Designing a minibinder against Valyl-tRNA synthetase modifier

The binder covers a mostly helical surface of Valyl-tRNA synthetase modifier, together with a short loop. This surface mixes hydrophobic side chains with polar and charged ones.

Target sequence: MQCLTHVMKLVAVLSTLLYLSNPLAASLVVDENYCNGVALIAHATAEARQRKTPILQWEENLRSLKGYGVKNKDNVLYNVLPAAIKEVHVVYSRRQSPRDAYVTSFKTCMDNNYGKAVVVK

Starting minibinder, 89 residues: MIDVIAERVGKYSPEAGAEVKRRLEAAKTAEEVKAVYSYLERVLPGIFEEDEFLFFLFVLELARNFPPEERDEVLREMAEALERAKRRR

Predicted starting complex, target first:
């Protein structure tokens, strides 16, 4: 029939699964500084759109900054750049003003991501 | 980005914020933007070590205005200056 050994094994497996669900890069939890950084890039993205910079050129310009982030691992630029690049299409398609892009991006980040772990490479 | 930078600097020093705004609005080259960065290092020593967003904002100002071939040397010089300052502290 059942035995206490099987129950103990099940509890151990569940505990291991909970442990594996913990973020591997726990040193980077989304906080207000993270969301501010993403929002600042959204502001700059809206400015690039207003200057009529082609969207693919702007994305490449942002990607080309990654090398400086690696040298300054503590710099917020390195930590937020991937997330901010994902927002470029949204900012361009909505044709947001720089202020609106900042506010919307910051609020969305705080509402949806605050407190979550993010893996940064 | 100019107004964002000037407002942030202005919280440390209204005079520096006004000067940064004036000089960034007049800047035509990446080197002129670097000159504003260097000005801030002189008048507000340690500010780029204390305020990582300010360095980040200067990176964004360069990226939105200048192509990689013009901006990258300036970015390298600024990053190296920041690293030297961090080692001195």
């Amino acid at each position: 029939m059942q035995c206490l050994t099987h129950v103990m094994k099940l509890v151990a497996v569940l505990s291991t699964l909970l442990y594996l669900s913990n973020p591997l890069a726990a040193s980077l939890v989304v906080d207000e500084n993270y969301c501010n950084g993403v929002a600042l890039i959204a502001h700059a993205t809206a400015e690039a759109r207003q200057r009529k910079t082609p969207i693919l050129q702007w994305e490449e310009n942002l990607r080309s900054l990654k090398g400086y982030g690696v040298k300054n691992k503590d710099n917020v630029l390195y930590n937020v750049l991937p997330a901010a690049i994902k927002e470029v299409h949204v900012v361009y398609s909505r044709r947001q003003s720089p202020r609106d892009a900042y506010v919307t991006s910051f609020k969305t980040c705080m509402d949806n991501n605050y407190g979550k772990a993010v893996v940064v490479k | 980005m100019i107004d964002v930078i000037a407002e942030r600097v202005g919280k440390y020093s209204p005079e520096a914020g006004a000067e940064v705004k004036r000089r960034l609005e007049a800047a035509k080259t990446a080197e002129e933007v670097k000159a504003v960065y260097s000005y801030l290092e002189r008048v507000l020593p340690g500010i780029f070590e204390e305020d990582e967003f300010l360095f980040f904002l200067f990176v964004l100002e360069l990226a939105r205005n200048f192509p990689p071939e013009e901006r990258d040397e300036v970015l390298r010089e600024m990053a190296e200056a920041l690293e030297r300052a961090k080692r001195r502290r």

Nothing is measured in a lab: the structures and the verdict on each change all come from computational prediction. Each design is made from, and compared with, the best so far, called the working design.

1. What does V59S do in the binder's helix 4? Result: The design is predicted to bind more weakly, and the change is dropped. Binder Val59 rests against target Leu65 and Leu77, whereas the serine design has no reliable placement on the target. A small polar side chain is probably a poor partner for these leucines.

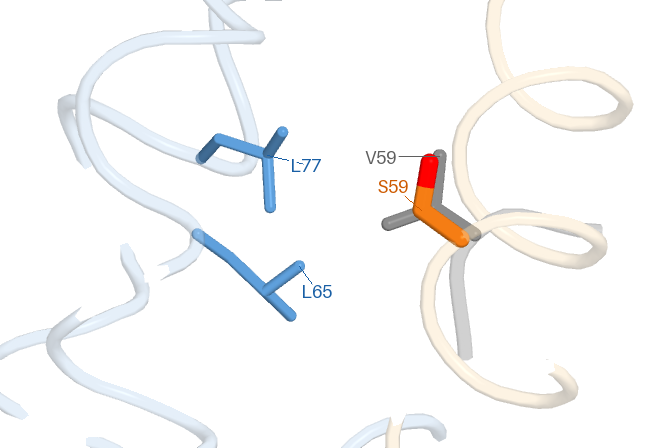
V59S beside target Leu65 and Leu77, with the old side chain gray, the new one orange and target residues blue. Throughout, dashed lines are the polar contacts of just the one model drawn; only those that persist from model to model count as bonds in the text.

2. How does M1Y, at the binder's N-terminus, fare? Result: The predicted effect is negative, so Met1 stays. Methionine lies against target His43 and Ala44, and its backbone hydrogen-bonds to Glu47. Tyrosine instead contacts target Leu40 and Ala44 and hydrogen-bonds to their backbones. Elsewhere, binder Glu52 leaves target Val76 and binder Arg64 leaves target Trp58, losses that may outweigh the new bonds.

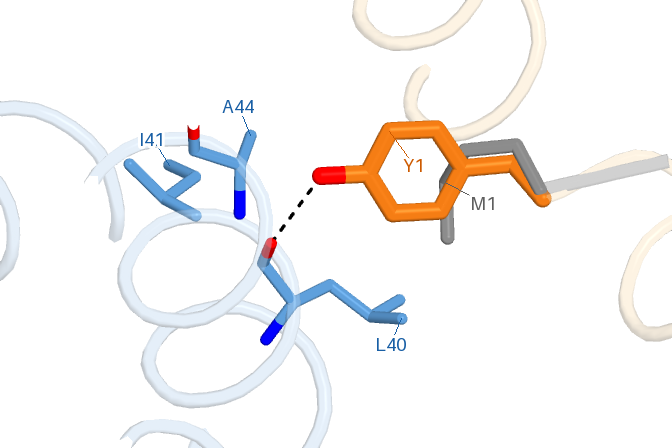
M1Y near target Leu40, Ile41 and Ala44, with the old binder laid onto the new pose.

3. What follows from F53L/F55Y/V59L? Result: Binding is predicted to weaken, and none is kept. Binder Phe53 spans target Asn33, Asn36, Gly37, Leu40 and Val76, while leucine reaches only Leu40 and Val76. Binder Leu59 keeps target Leu65 but loses Leu77. Binder Tyr55 gains target Val70 and a hydrogen bond to the Tyr68 backbone. Lost packing plausibly dominates, though no single change can be blamed.

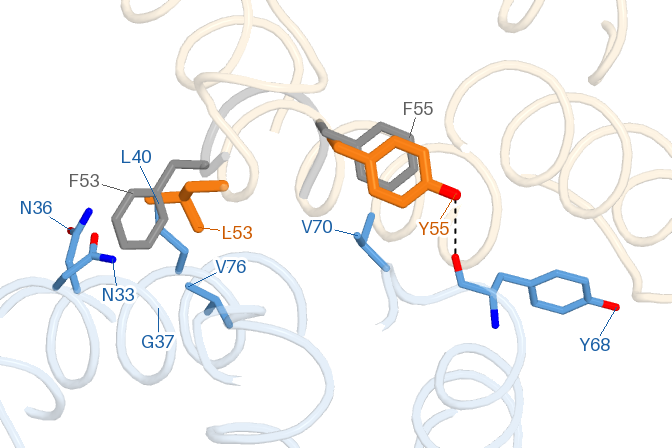
F53L and F55Y with target Asn33, Asn36, Leu40, Tyr68, Val70 and Val76.

4. What does M1F/N65Q/D72V do? Result: The predicted effect is strongly negative, and the set is discarded. Beforehand, binder Met1 contacts target His43, Ala44 and Glu47, binder Asn65 hydrogen-bonds to target Arg51, and binder Asp72 grazes target Tyr68. The new complex is too uncertain to show which disturbance matters.

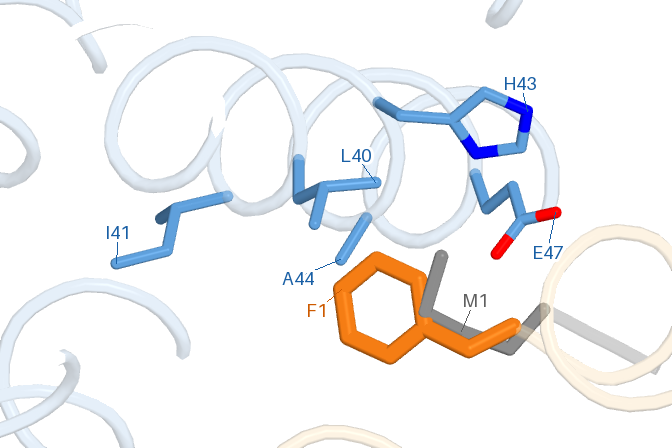
M1F near target His43, Ala44 and Glu47, with the variant laid onto the earlier design's pose.

5. How does F56R affect the interface? Result: This design is predicted to bind far more weakly and is set aside. Binder Phe56 sits among target Leu40, Ile41, Val76 and Leu77. Arginine yields no dependable pose, probably because burying a charge in this hydrophobic patch is costly.

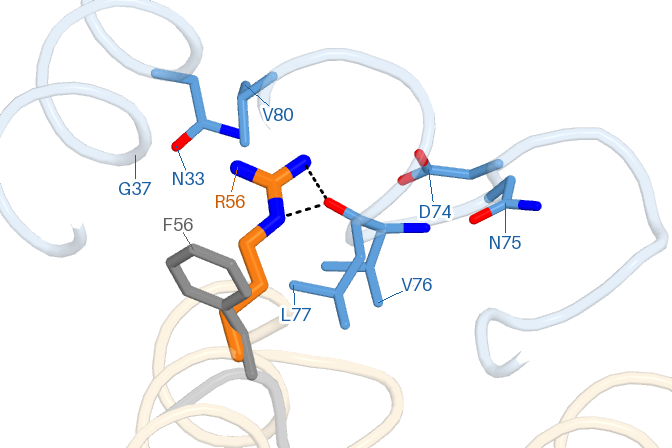
F56R with target Gly37, Asp74, Val76 and Leu77.

6. What about F56W at the same site? Result: The predicted effect is strongly negative, so Phe56 remains. Tryptophan is also aromatic, but the binder has no clear placement with it. Its larger ring system, which carries a polar NH, may not fit between target Ile41 and Leu77.

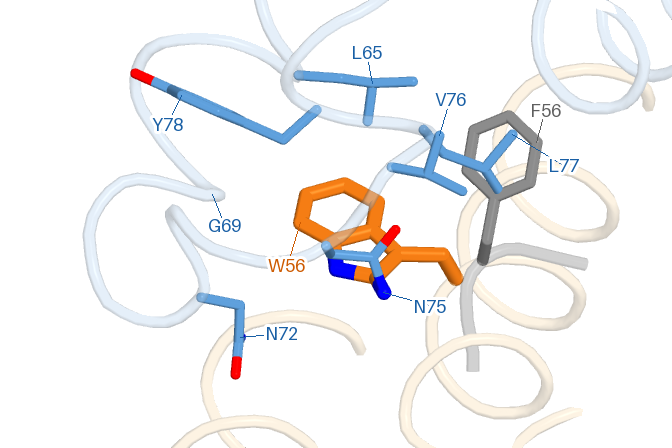
F56W with target Leu65, Val76, Leu77 and Tyr78.

7. What happens with A63V, further along helix 4? Result: Weaker binding is predicted, and Ala63 stays. Alanine contacts target Leu65, and valine adds Trp58 and Asn61, but binder Phe56 loses target Val76. The branched side chain may shift the helix, so extra local contact need not help overall.

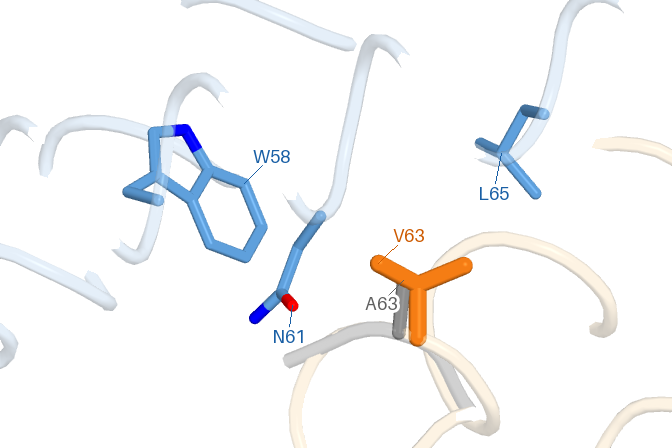
A63V with target Trp58, Asn61 and Leu65.

8. What does the charge reversal R76E do in helix 5? Result: The design is predicted to bind more tightly and becomes the working design. Both side chains only brush target Tyr68, and binder Phe53 loses target Gly37, so the contacts do not explain the gain. A negative charge might better suit nearby target Lys71.

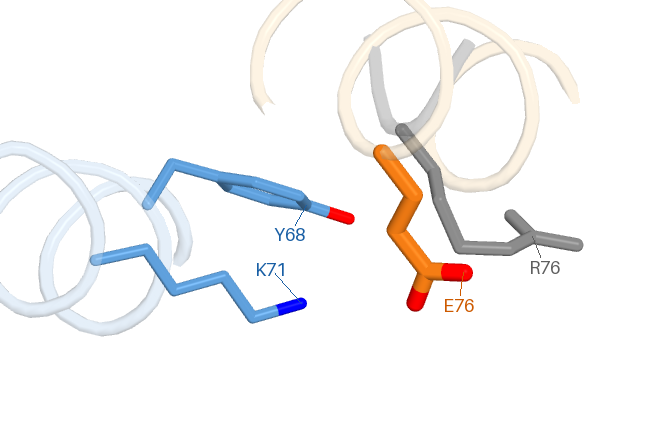
R76E with target Tyr68 and Lys71.

9. How does F56H fare? Result: Much weaker binding is predicted, and the change is dropped. In the working design, Phe56 contacts target Gly37, Leu40, Ile41, Val76 and Leu77, while histidine gives no trustworthy complex. Its ring is probably too polar for this patch.

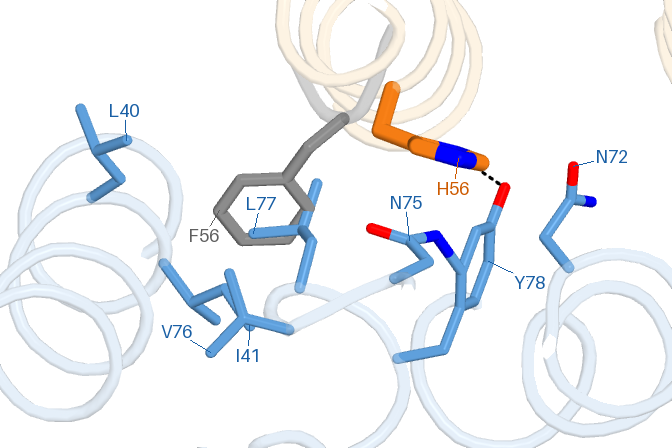
F56H with target Leu40, Ile41, Val76 and Leu77.

10. What comes of P68A/L75P/L82P, all in helix 5? Result: The predicted effect is strongly negative, and none is kept. Binder Leu75 lies against target Tyr68, binder Pro68 skims target Asn61 and Ser64, and binder Leu82 has no lasting target contact. The variant cannot be placed reliably. Prolines within a helix interrupt its backbone hydrogen bonds, a likely but unisolated cause.

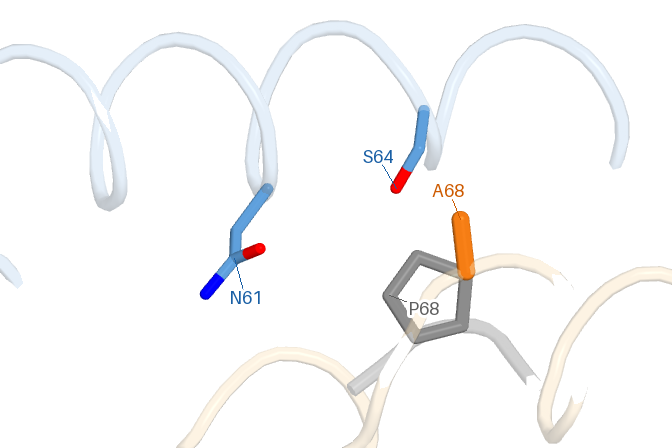
P68A with target Asn61 and Ser64.

11. What is the effect of E52L in helix 4? Result: Predicted binding is essentially unchanged, and Glu52 stays. Leucine trades contact with target Val76 for Asp74, while binder Glu76 gains a salt bridge to target Lys71. These rearrangements bring no clear net benefit.

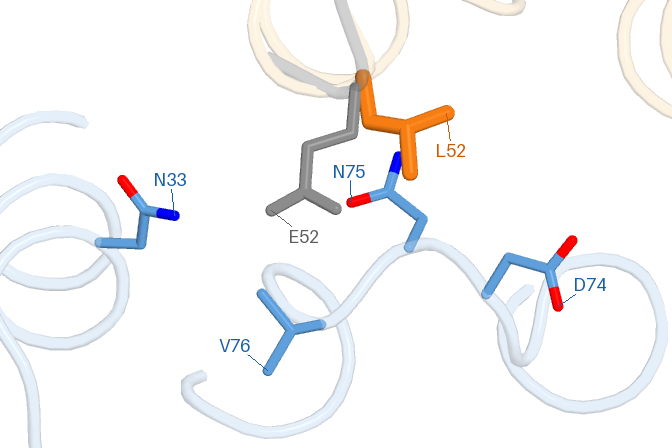
E52L with target Asn33, Asp74, Asn75 and Val76.

12. How does V4L/F56M/K86R compare? Result: The predicted effect is positive, and all three changes enter the working design. Binder Leu4 keeps valine's contact with target His43. Binder Met56 retains target Gly37, Ile41, Val76 and Leu77 but gives up Leu40, and binder Arg86 newly grazes target Asn72 and Asp74. Elsewhere, binder Arg71 meets target Leu65, and binder Glu76 forms a salt bridge with target Lys71. Flexible, nonpolar methionine may adapt well to its patch, but the credit belongs to the set.

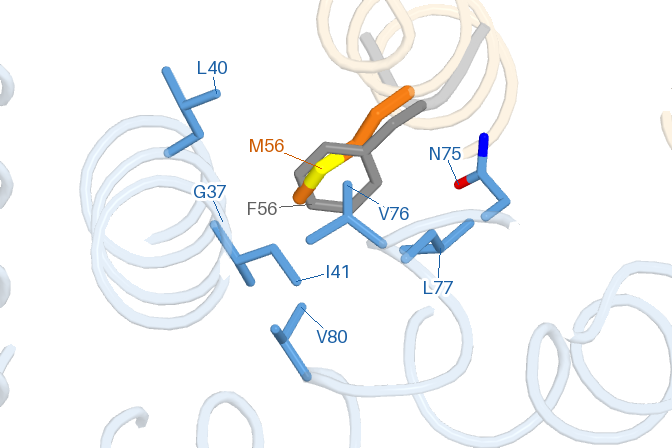
F56M with target Gly37, Leu40, Ile41, Val76 and Leu77.

13. What does E52R/F53G/V59L do? Result: The design is predicted to bind far more weakly and is discarded. Binder position 52 moves from target Val76 to Asp74, hydrogen-bonding to its backbone. Binder Gly53 retains only a faint touch on target Leu40, and binder Leu59 hardly reaches target Leu65 and Leu77. Losing the phenyl ring and putting flexible glycine in a helix could both contribute, though neither is tested alone.

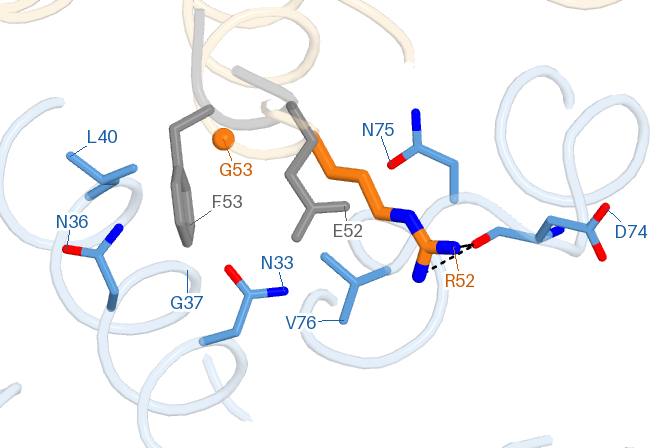
E52R and F53G with target Asn33, Asn36, Leu40, Asp74 and Val76.

14. What follows from F55N? Result: The predicted effect is neutral, so Phe55 remains. The ring's packing against target Tyr68 gives way to a hydrogen bond with the same residue. Tyrosine offers both a ring and a hydroxyl, which may explain why either partner serves.

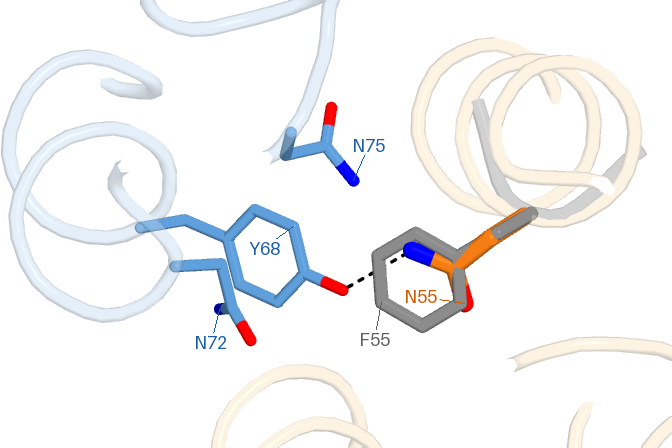
F55N with target Tyr68, Asn72 and Asn75.

15. How does E52D/M56F/V59L fare? Result: The predicted effect is strongly negative, and the working design stands. Binder position 52 shifts from target Val76 to Asn75. The restored Phe56 keeps target Ile41 and Leu77 but exchanges Gly37 and Val76 for Leu81, and binder Leu59 leaves target Leu65 and Leu77 for Tyr78. Helix 4 appears to sit differently. Every design carrying V59L does worse, which casts suspicion on it without isolating it.

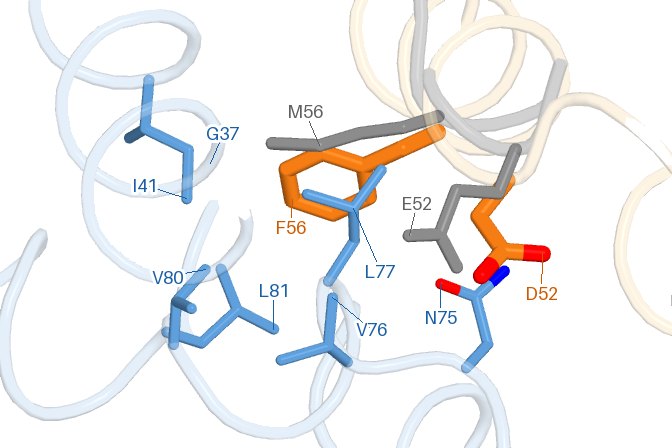
M56F and E52D with target Ile41, Asn75, Val76, Leu77 and Leu81.

16. What does R71M do in helix 5? Result: Predicted binding stays about level, and Arg71 is retained. Arginine hydrogen-bonds to target Ser64 and leans on Leu65, while methionine scarcely meets either. These contacts seem to contribute little.

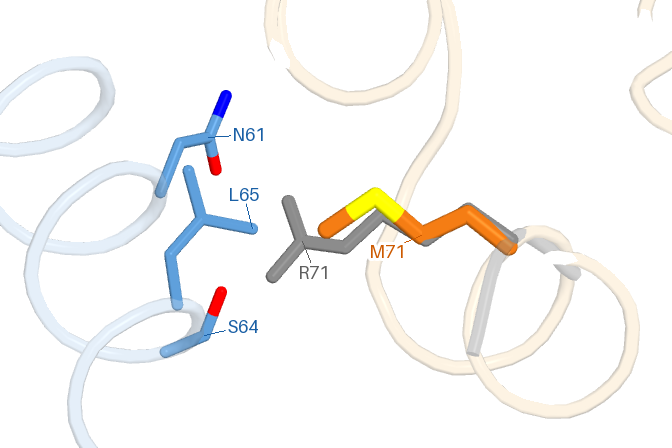
R71M with target Asn61, Ser64 and Leu65.

17. What happens with R64N in helix 4? Result: The design is predicted to bind more tightly and becomes the working design. Arginine forms a salt bridge with target Glu47 but sits near the likewise positive Arg51. Binder Asn64 hydrogen-bonds to the backbones of target Ala44 and Ala48, bonds to Arg51 through both side chain and backbone, and rests against Trp58. These bonds and the relief of repulsion probably outweigh the lost salt bridge and the new closeness of binder Glu61 to target Glu47.

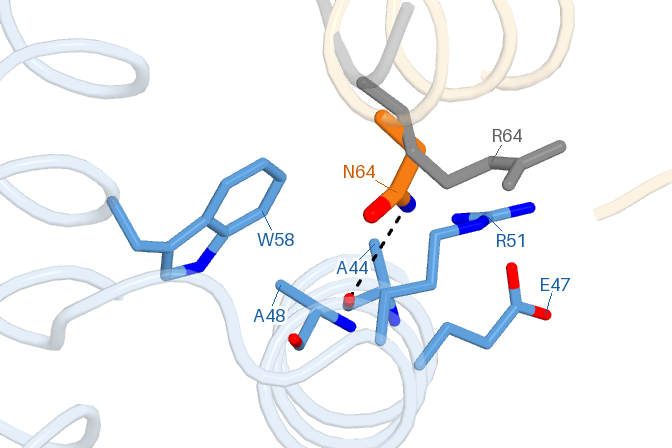
R64N with target Ala44, Glu47, Ala48, Arg51 and Trp58.

18. How does R42N, in helix 3, compare? Result: No appreciable difference is predicted, and Arg42 stays. Neither side chain makes a lasting contact with the target, which fits the outcome.

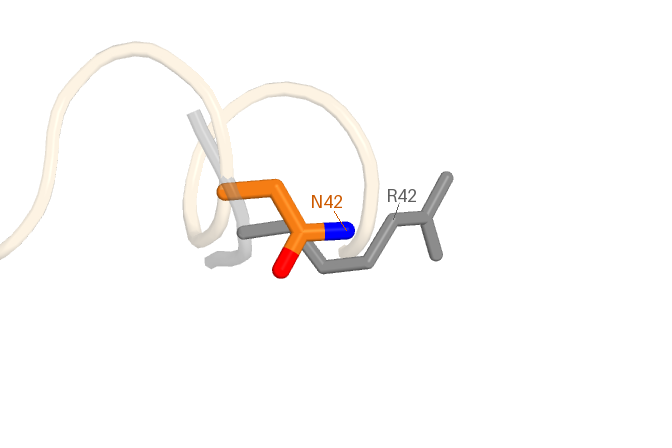
R42N, with no target residue close enough to be drawn.

19. What is the effect of E52N? Result: The predicted effect is neutral, so Glu52 remains. Glutamate lies against target Val76 and hydrogen-bonds to its backbone, while asparagine only grazes it. As with E52L, this contact appears dispensable.

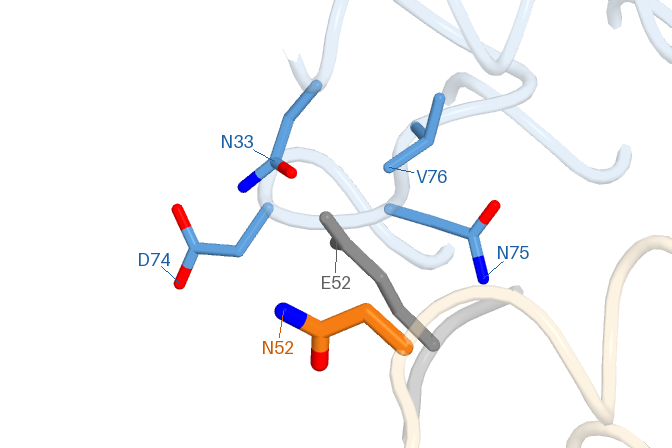
E52N with target Asn33, Asp74, Asn75 and Val76.

The best design overall carries V4L/F56M/R64N/R76E/K86R. It is predicted to bind far more tightly than the starting design, and its interface is modelled with confidence.

Final sequence: MIDLIAERVGKYSPEAGAEVKRRLEAAKTAEEVKAVYSYLERVLPGIFEEDEFLFMLFVLELANNFPPEERDEVLEEMAEALERARRRR

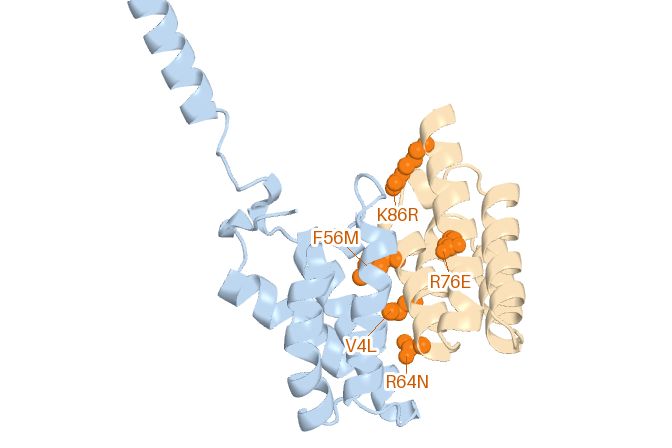
The whole final complex, with the target pale blue, the binder pale orange and the side chains that differ from the start as orange spheres.

The predictions favor a binder whose helix 4 lays a closely fitted hydrophobic face on the target. Binder Phe53 and Leu57 cover target Leu40, binder Met56 and Leu60 meet target Ile41, and binder Val59 sits against target Leu65 and Leu77. Position 56, which also reaches target Val76 and Leu77, suits methionine or phenylalanine, while position 63 does better with alanine than valine. Near target Arg51, the predictions favor neutral hydrogen-bonding asparagine at binder position 64, next to Asn65. In helix 5 they prefer glutamate to arginine at 76, with neighboring Leu75 resting on target Tyr68. Binder positions 42, 52, 55 and 71 tolerate the single changes tried.

The predictions argue against charged, polar or oversized side chains at 56, serine at 59 and tyrosine at 1. On the weaker evidence of combined changes, they also discourage shrinking Phe53, placing leucine at 59 and adding prolines within helix 5.